The target was human tumor necrosis factor alpha-induced protein 8-like protein 2.

Target sequence: MESFSSKSLALQAEKKLLSKMAGRSVAHLFIDETSSEVLDELYRVSKEYTHSRPQAQRVIKDLIKVAIKVAVLHRNGSFGPSELALATRFRQKLRQGAMTALSFGEVDFTFEAAVLAGLLTECRDVLLELVEHHLTPKSHGRIRHVFDHFSDPGLLTALYGPDFTQHLGKICDGLRKLLDEGKL

Starting nanobody, numbered sequentially along the chain: QLQLQESGPGLVKPSETLSLTCTVSGGSISDSKSAWGWIRQPPGKGLEWIGHIFHNGYTAYNPSLENRVTISVDTSKNQFSLKLSSVTAADTAVYYCARGSRERGGGSHRGQGTLVTVSS

A model of the two together, with the target as the first chain:
Amino acid sequence: MESFSSKSLALQAEKKLLSKMAGRSVAHLFIDETSSEVLDELYRVSKEYTHSRPQAQRVIKDLIKVAIKVAVLHRNGSFGPSELALATRFRQKLRQGAMTALSFGEVDFTFEAAVLAGLLTECRDVLLELVEHHLTPKSHGRIRHVFDHFSDPGLLTALYGPDFTQHLGKICDGLRKLLDEGKL
Amino acid sequence: QLQLQESGPGLVKPSETLSLTCTVSGGSISDSKSAWGWIRQPPGKGLEWIGHIFHNGYTAYNPSLENRVTISVDTSKNQFSLKLSSVTAADTAVYYCARGSRERGGGSHRGQGTLVTVSS
Repeated sequence: MESFSSKSLALQAEKKLLSKMAGRSVAHLFIDETSSEVLDELYRVSKEYTHSRPQAQRVIKDLIKVAIKVAVLHRNGSFGPSELALATRFRQKLRQGAMTALSFGEVDFTFEAAVLAGLLTECRDVLLELVEHHLTPKSHGRIRHVFDHFSDPGLLTALYGPDFTQHLGKICDGLRKLLDEGKL
Repeated sequence: QLQLQESGPGLVKPSETLSLTCTVSGGSISDSKSAWGWIRQPPGKGLEWIGHIFHNGYTAYNPSLENRVTISVDTSKNQFSLKLSSVTAADTAVYYCARGSRERGGGSHRGQGTLVTVSS
């Protein structure tokens, strides 16, 4: 049985995280429909590239958990002024990575896997610094797992190659919509 | 017929700012289906992506250049521009402006290119 849903996994992770939090903070961390569609396509690309359903499920699960944990820290005011600056820098780098991925998918420029890999590695490093004192070593490992997986030049080269044209198109459409709506 | 034309100085002194303009004709720079970009080719080397600007004003830059590059749009003149600060001889290249489309089979448009030499 092969049934994967980023929405279902995000809901489970959110419920687990919220049940551990003290206080009565009301938070809606539900991943919107566009983000869920992008995550489902990233799952499909990861599954086809690794030839492993468990590996693909694990990397997307880690991505969702990291996203929820960071969102909760930010909403709960857990970041001090220097960390808020890091959070701003992380968002700027992630947005830059998304725009660069779109550029390589839409504009007739030479694709450069090293450029995307470098941007994702920078995102990883800023995020690790941001959460250094807030999350456990297990969560730091999830961050490394996610970003090291997607910064693999082999995966990026395959994604922009002919075998993944449809998947790349859907990812780019979703990223463009998220950027237009200010959600990235 | 969409056309892109680069303009700007062909010679720039080291440490100064390289400034190029791309004039768009036969189409609108505000087209929501287009992105507008700059690439370059140093002598004897491959193409290097510099960056682009989307219709909504968002930019993406090559990280190797991001601290020195600004791409901007002047909608009243139907133009977009490149500014690259603190240039060195390594920035000598043929610079091209380009338009991409959301439609993957819709094709790309590129200018003829303009050589910019960085020399004292």

All structures and binding effects were computed, not measured.

Mutant 1 combined Ile29Val in CDR1 with Tyr58Arg and Ala60Tyr in CDR2. Ile29 had made no stable contact, Tyr58 had rested on target Met99, and Ala60 had grazed target Gln96 and Thr100. Computed binding stayed about level, so the starting design remained the template. In a shifted pose, Arg58 formed a salt bridge with target Asp180, and Tyr60 lay against target Met99, Leu102 and Ser103. Lost framework packing against target Val115 may have offset these gains.

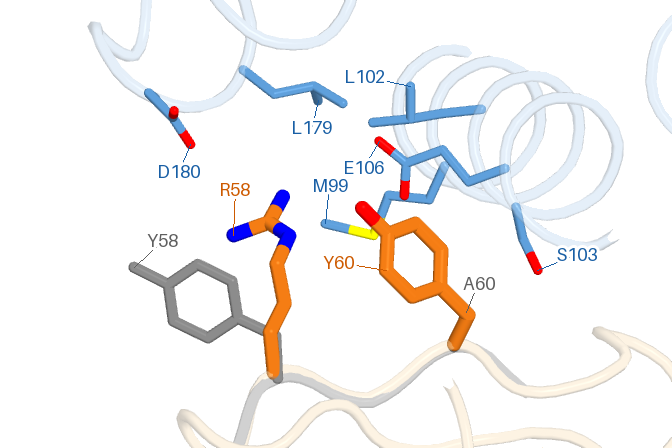
Tyr58Arg and Ala60Tyr, with the old binder laid onto the new pose, old side chains gray, new ones orange, and target Met99, Leu102, Ser103, Glu106, Leu179 and Asp180 blue. These views use one predicted model apiece and draw its polar contacts as dashes; the description keeps to bonds found in a majority of the models.

Mutant 2, Ser108Gly, removed a CDR3 side chain that had touched target Asp108. The mutation was predicted to be tolerated but was not kept. Gly108 had no lasting contact, and the pose moved, bringing binder Ala35 against target Glu106 and binder Ile39 against target Thr110, perhaps in compensation.

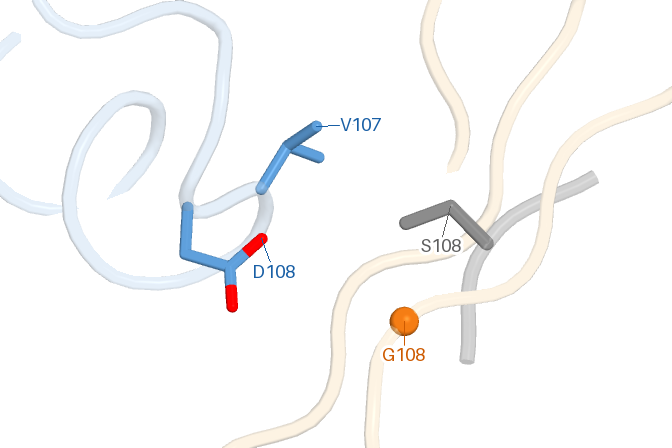
Ser108Gly beside target Val107 and Asp108.

Mutant 3 carried Gly37Val in CDR1 with His52Ser and Tyr61His in CDR2. Gly37 had brushed target Phe109, His52 had packed against and hydrogen-bonded to target Ser103, and Tyr61 had lacked a steady partner. It ranked far better and became the template. Val37 met target Val107, Ser52 kept the bond to target Ser103, and His61 grazed target Gln96. Binder Phe54 also reached target Ser103, so the smaller serine may have let CDR2 settle against the helix, although no mutation was tested alone.

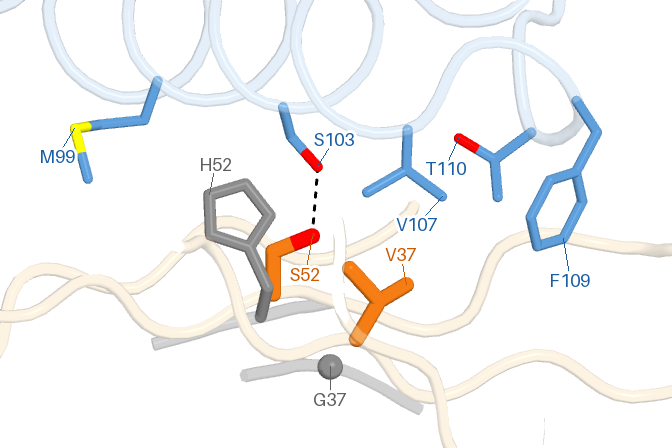
His52Ser and Gly37Val with target Met99, Ser103, Val107, Phe109 and Thr110.

Mutant 4 placed Tyr58Arg and Ala60Tyr on this template. Tyr58 had contacted target Arg95, Met99 and Leu179 and hydrogen-bonded to the Leu179 backbone, while Ala60 had touched Met99. Computed binding went down sharply. Arg58 kept the backbone bond but sat near target Arg95, and Tyr60 reached only Met99. Charge repulsion and lost aromatic packing were plausible causes, and the salt bridge to target Asp180 seen in mutant 1 was absent.

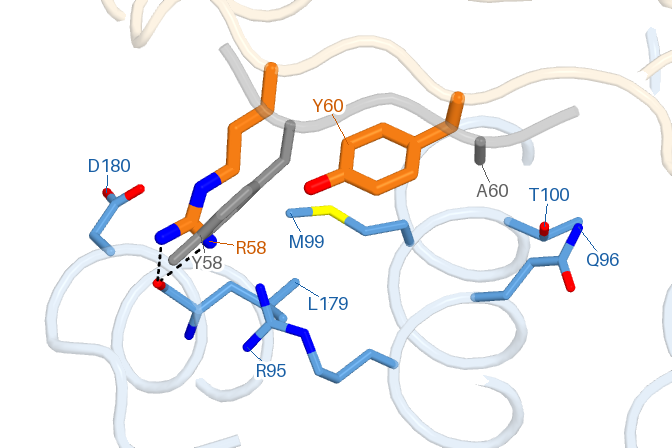
Tyr58Arg and Ala60Tyr with target Arg95, Gln96, Met99, Thr100, Leu179 and Asp180.

In mutant 5, Gly100Asn replaced a CDR3 glycine that had skimmed target Glu106 and Val107. The ranking hardly moved, and the template stayed. Asn100 hydrogen-bonded to target Thr110 and the Ser103 backbone, and packed against target Phe104, Gly105 and Thr110. However, binder Ser52 lost its bond to Ser103 and binder Trp49 left Thr110, suggesting an even exchange of contacts.

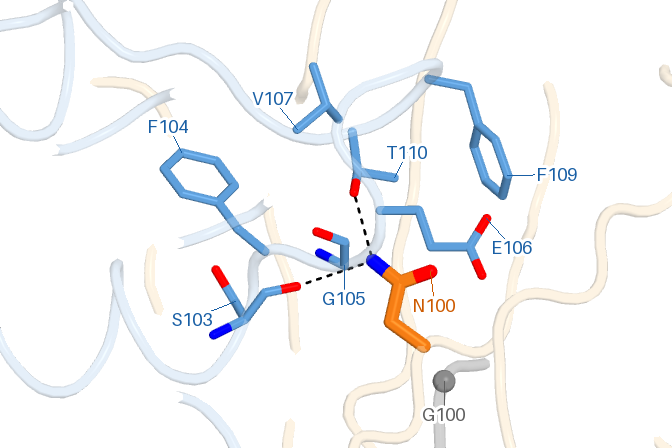
Gly100Asn among target Ser103, Phe104, Gly105, Glu106, Val107, Phe109 and Thr110.

Mutant 6 combined Phe54His and His61Gln in CDR2 with Gly100His. Phe54 had covered target Met99, Leu102 and Ser103, whereas His61 had only grazed target Gln96, and Gly100 target Glu106 and Val107. It came out far behind in the prediction. No reliable pose emerged, so contacts could not explain the result. A more polar ring over the hydrophobic patch, or crowding at binder position 100, remained conjectures.

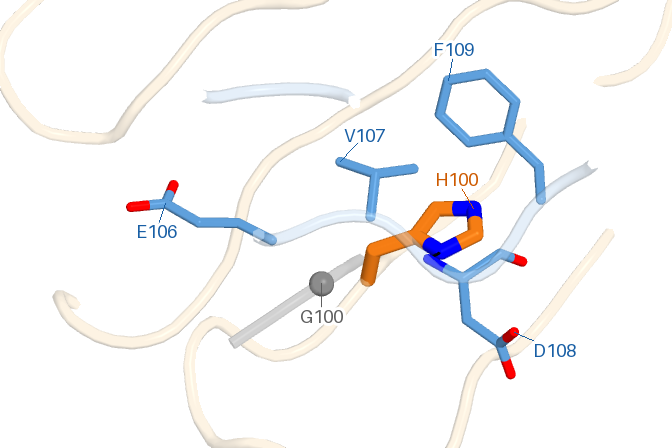
Gly100His with target Glu106, Val107, Asp108 and Phe109.

Mutant 7, Ser52Arg, replaced the serine that had hydrogen-bonded to target Ser103. Computed binding was essentially unchanged, and serine was retained. Arg52 leaned on Ser103 and formed a salt bridge with target Glu106, but binder Phe54 lost its packing against target Leu102 and Ser103. The extra bulk may have cost what the charge pair gained.

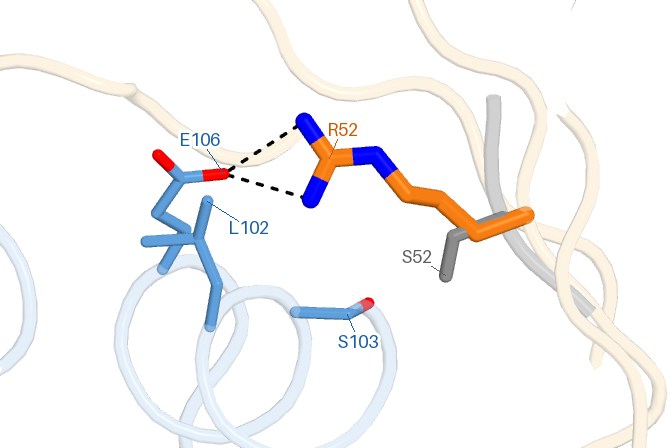
Ser52Arg near target Leu102, Ser103 and Glu106.

Mutant 8 carried Tyr58Phe, His61Tyr and Gly100Ala. Tyr58 had engaged target Arg95, Met99 and Leu179, while the other two had made only glancing contacts. The set was predicted to be severely damaging. Phe58 kept only Met99 and lost the bond to the Leu179 backbone. Tyr61 made a backbone hydrogen bond to target Gln96, and Ala100 touched target Glu106 and Val107. The missing hydroxyl had probably anchored the ring at position 58, though the other mutations could have contributed.

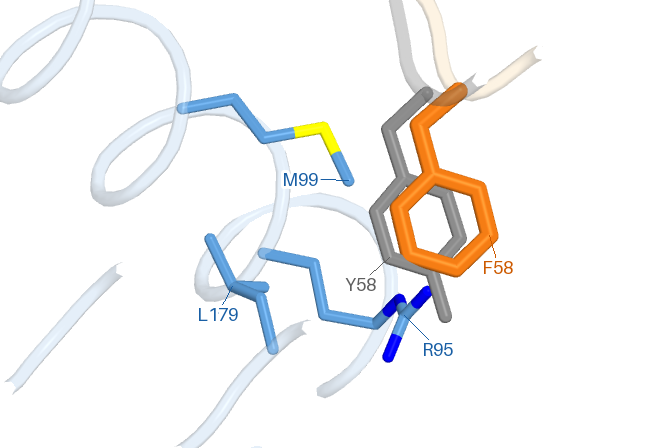
Tyr58Phe with target Arg95, Met99 and Leu179.

Mutant 9 paired Thr59Ala in CDR2 with Ser101Gly in CDR3, where the old residues had lightly touched target Met99 and Glu106, respectively. It came out about even in the prediction and was not kept. Ala59 had no steady contact, and Gly101 bonded to Glu106 backbone to backbone. Losses elsewhere, including the backbone bond between binder Trp49 and target Glu112, may have cancelled any benefit.

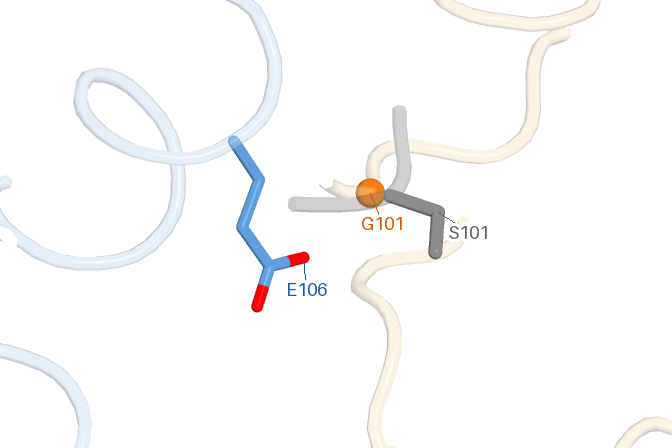
Ser101Gly beside target Glu106.

Mutant 10 combined the reversion Val37Gly with Asn56Ser in CDR2. Val37 had rested against target Val107, and Asn56 had hydrogen-bonded to target Asp180. Computed binding went up, and this became the template. Both new residues only grazed those partners, but in CDR3, binder Arg99 and His109 gained hydrogen bonds to target Asp108, and binder Ser101 gained one to the target Glu106 backbone. Removing valine may have given CDR3 room, although the two mutations were not separated. Val37 was evidently not needed to keep the gain of mutant 3.

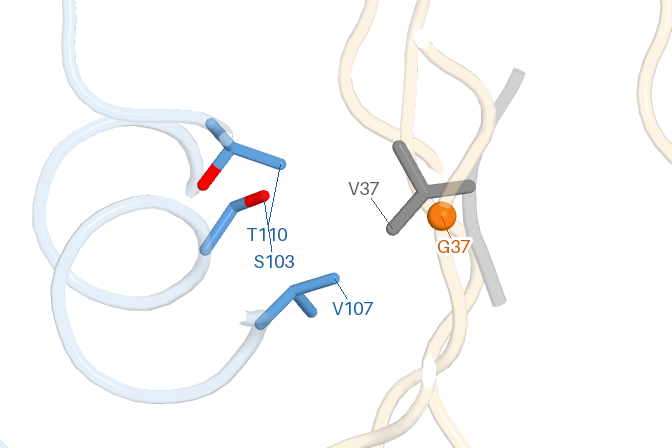
Val37Gly with target Ser103, Val107 and Thr110.

Mutant 11 carried Thr59Ile, Arg99Glu and His109Tyr. Thr59 had brushed target Met99, Arg99 had shared a backbone bond with target Asp108, and His109 had bonded to Asp108 and touched target Phe109. It ranked about the same, leaving the template unchanged. All three new residues made only marginal contacts. New hydrogen bonds from binder Tyr58 to target Asp180 may have balanced the CDR3 losses.

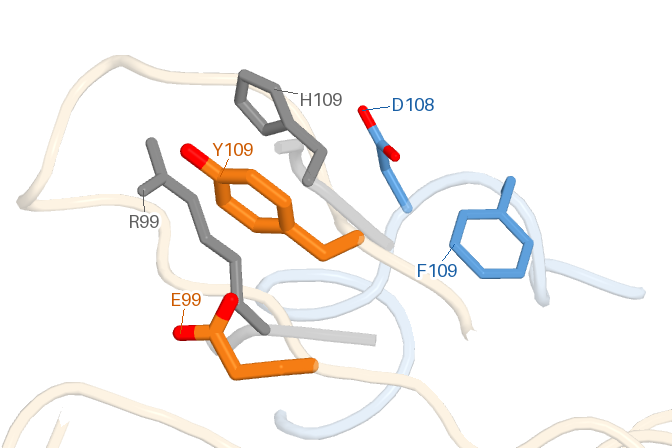
His109Tyr and Arg99Glu with target Asp108 and Phe109.

In mutant 12, Lys33Ser shortened a CDR1 residue that had just reached target Glu106 and Arg176. It ranked worse. Ser33 grazed only Glu106, and the CDR3 hydrogen bonds gained in mutant 10 disappeared, although binder Ala35 and Arg104 found new ones. Direct contacts explained little, but the lysine's positive charge may have suited the acidic residues nearby.

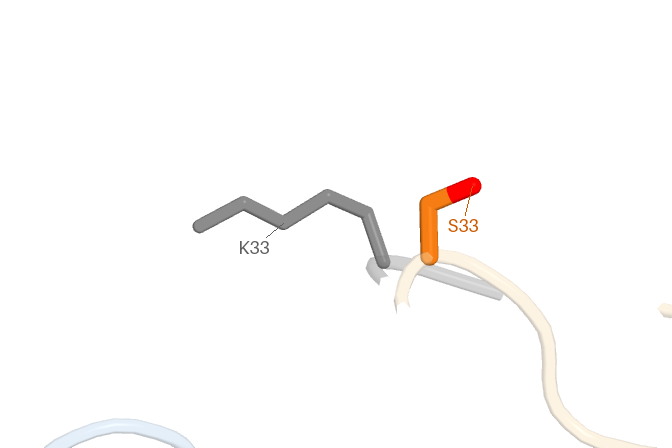
Lys33Ser, with no target residue near enough to be drawn.

Mutant 13, Phe54Trp, enlarged the ring that had covered target Met99, Leu102 and Ser103. It came out slightly ahead in the prediction and became the template. Trp54 kept that packing and added a hydrogen bond to target Glu106, which an indole NH can donate and phenylalanine cannot. Binder Trp49 also bonded to target Ser103. The CDR3 bonds from mutant 10 were lost here too, which perhaps limited the gain but suggested that they were not essential.

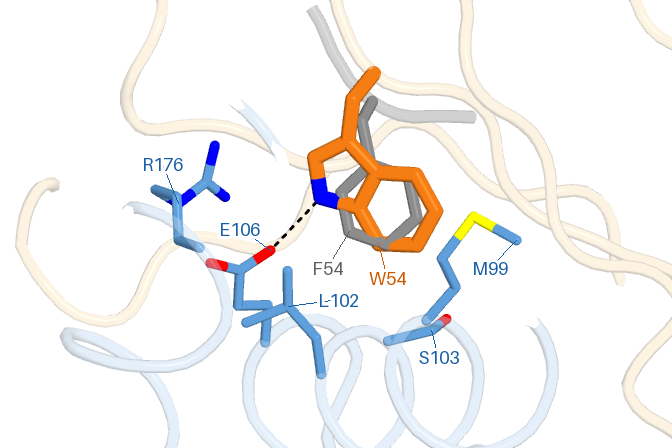
Phe54Trp with target Met99, Leu102, Ser103, Glu106 and Arg176.

Mutant 14 combined Ser56Asn, His61Leu and Arg102Gln. Ser56 had hydrogen-bonded to target Asp180, and His61 had grazed target Gln96. In CDR3, Arg102 had bonded to the backbones of target Gly105 and Thr165 and lain along Gly105, Glu106, Gly169 and Cys172. The set was predicted to be tolerated but was not adopted. Asn56 had no stable partner, Leu61 made a backbone bond to Gln96, and Gln102 touched target Glu106 and Arg176. Gains elsewhere, such as binder Trp49 meeting target Val115, may have made up for the arginine.

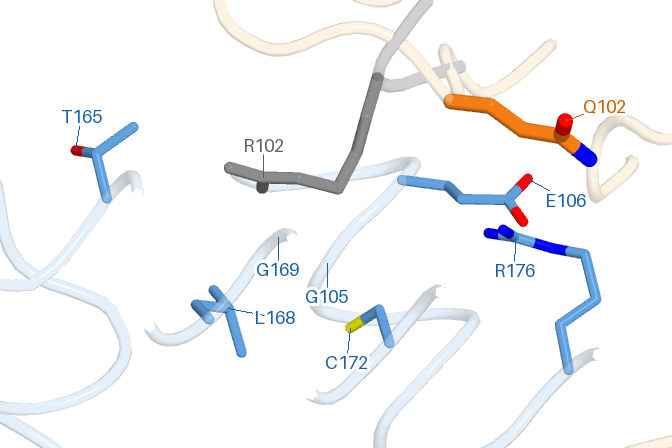
Arg102Gln with target Gly105, Glu106, Thr165, Leu168, Gly169, Cys172 and Arg176.

Mutant 15 paired Trp54Phe with Tyr58Arg. Trp54 had covered target Met99, Leu102 and Ser103 and bonded to Glu106, while Tyr58 had packed against target Met99, Leu179 and Asp180 and bonded to Asp180. Computed binding went down. Phe54 kept the packing without the hydrogen bond, and Arg58 retained Met99 and Leu179 and formed a salt bridge with Asp180. Losing the indole probably explained part of the drop, and a flexible arginine may have fitted less well than tyrosine.

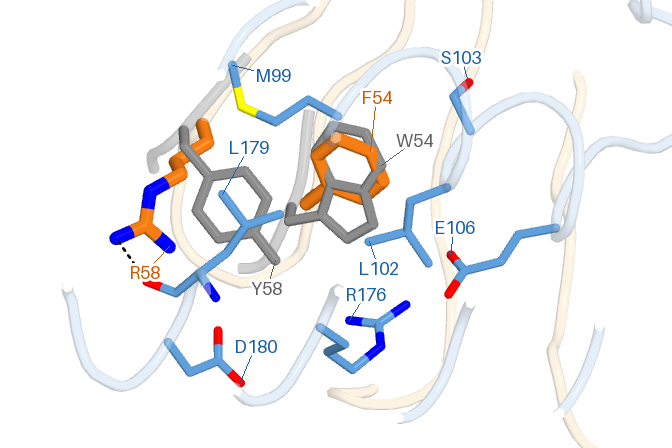
Trp54Phe and Tyr58Arg with target Met99, Leu102, Ser103, Glu106, Arg176, Leu179 and Asp180.

The best design overall was mutant 13, which carried His52Ser, Phe54Trp, Asn56Ser and Tyr61His. It ranked far better than the start, and its interface was modelled with confidence.

Final sequence: QLQLQESGPGLVKPSETLSLTCTVSGGSISDSKSAWGWIRQPPGKGLEWIGSIWHSGYTAHNPSLENRVTISVDTSKNQFSLKLSSVTAADTAVYYCARGSRERGGGSHRGQGTLVTVSS

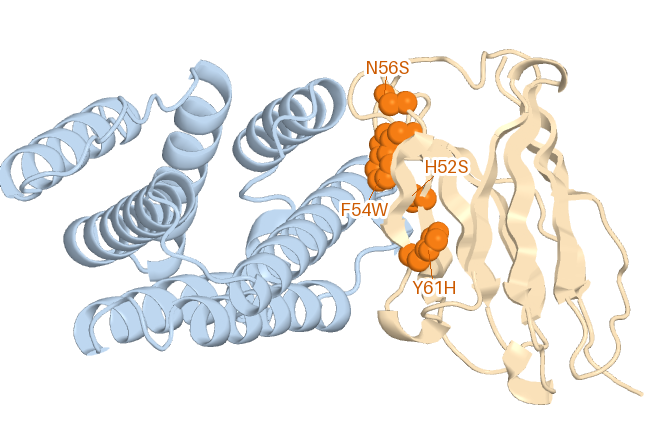
The whole final complex, with the target pale blue, the binder pale orange and side chains that differ from the start as orange spheres.

The predictions favored aromatic CDR2 side chains that could both pack and donate a hydrogen bond: Trp54 over target Met99, Leu102 and Ser103 with a bond to Glu106, and Tyr58 against target Met99 and Leu179 with a bond to Asp180. Small polar residues suited binder positions 52 and 56, facing target Ser103 and Asp180, although both arrived with other mutations and arginine was tolerated at 52. Glycine sufficed at 37, and lysine was preferred to serine at 33. The hydrophobic framework residues Ile39, Leu47 and Trp49, never mutated, together covered target Phe104, Phe109 and Thr110. In CDR3, Ser101, Arg102 and Ser108 bonded along target Gly105 to Asp108, but each was replaced in some mutant at little predicted cost.

The predictions disfavored shortening binder Lys33 to serine, the combination with histidines at 54 and 100, and, once the design had improved, every combination that replaced Tyr58. A new salt bridge or hydrogen bond brought little computed benefit when existing contacts were given up for it.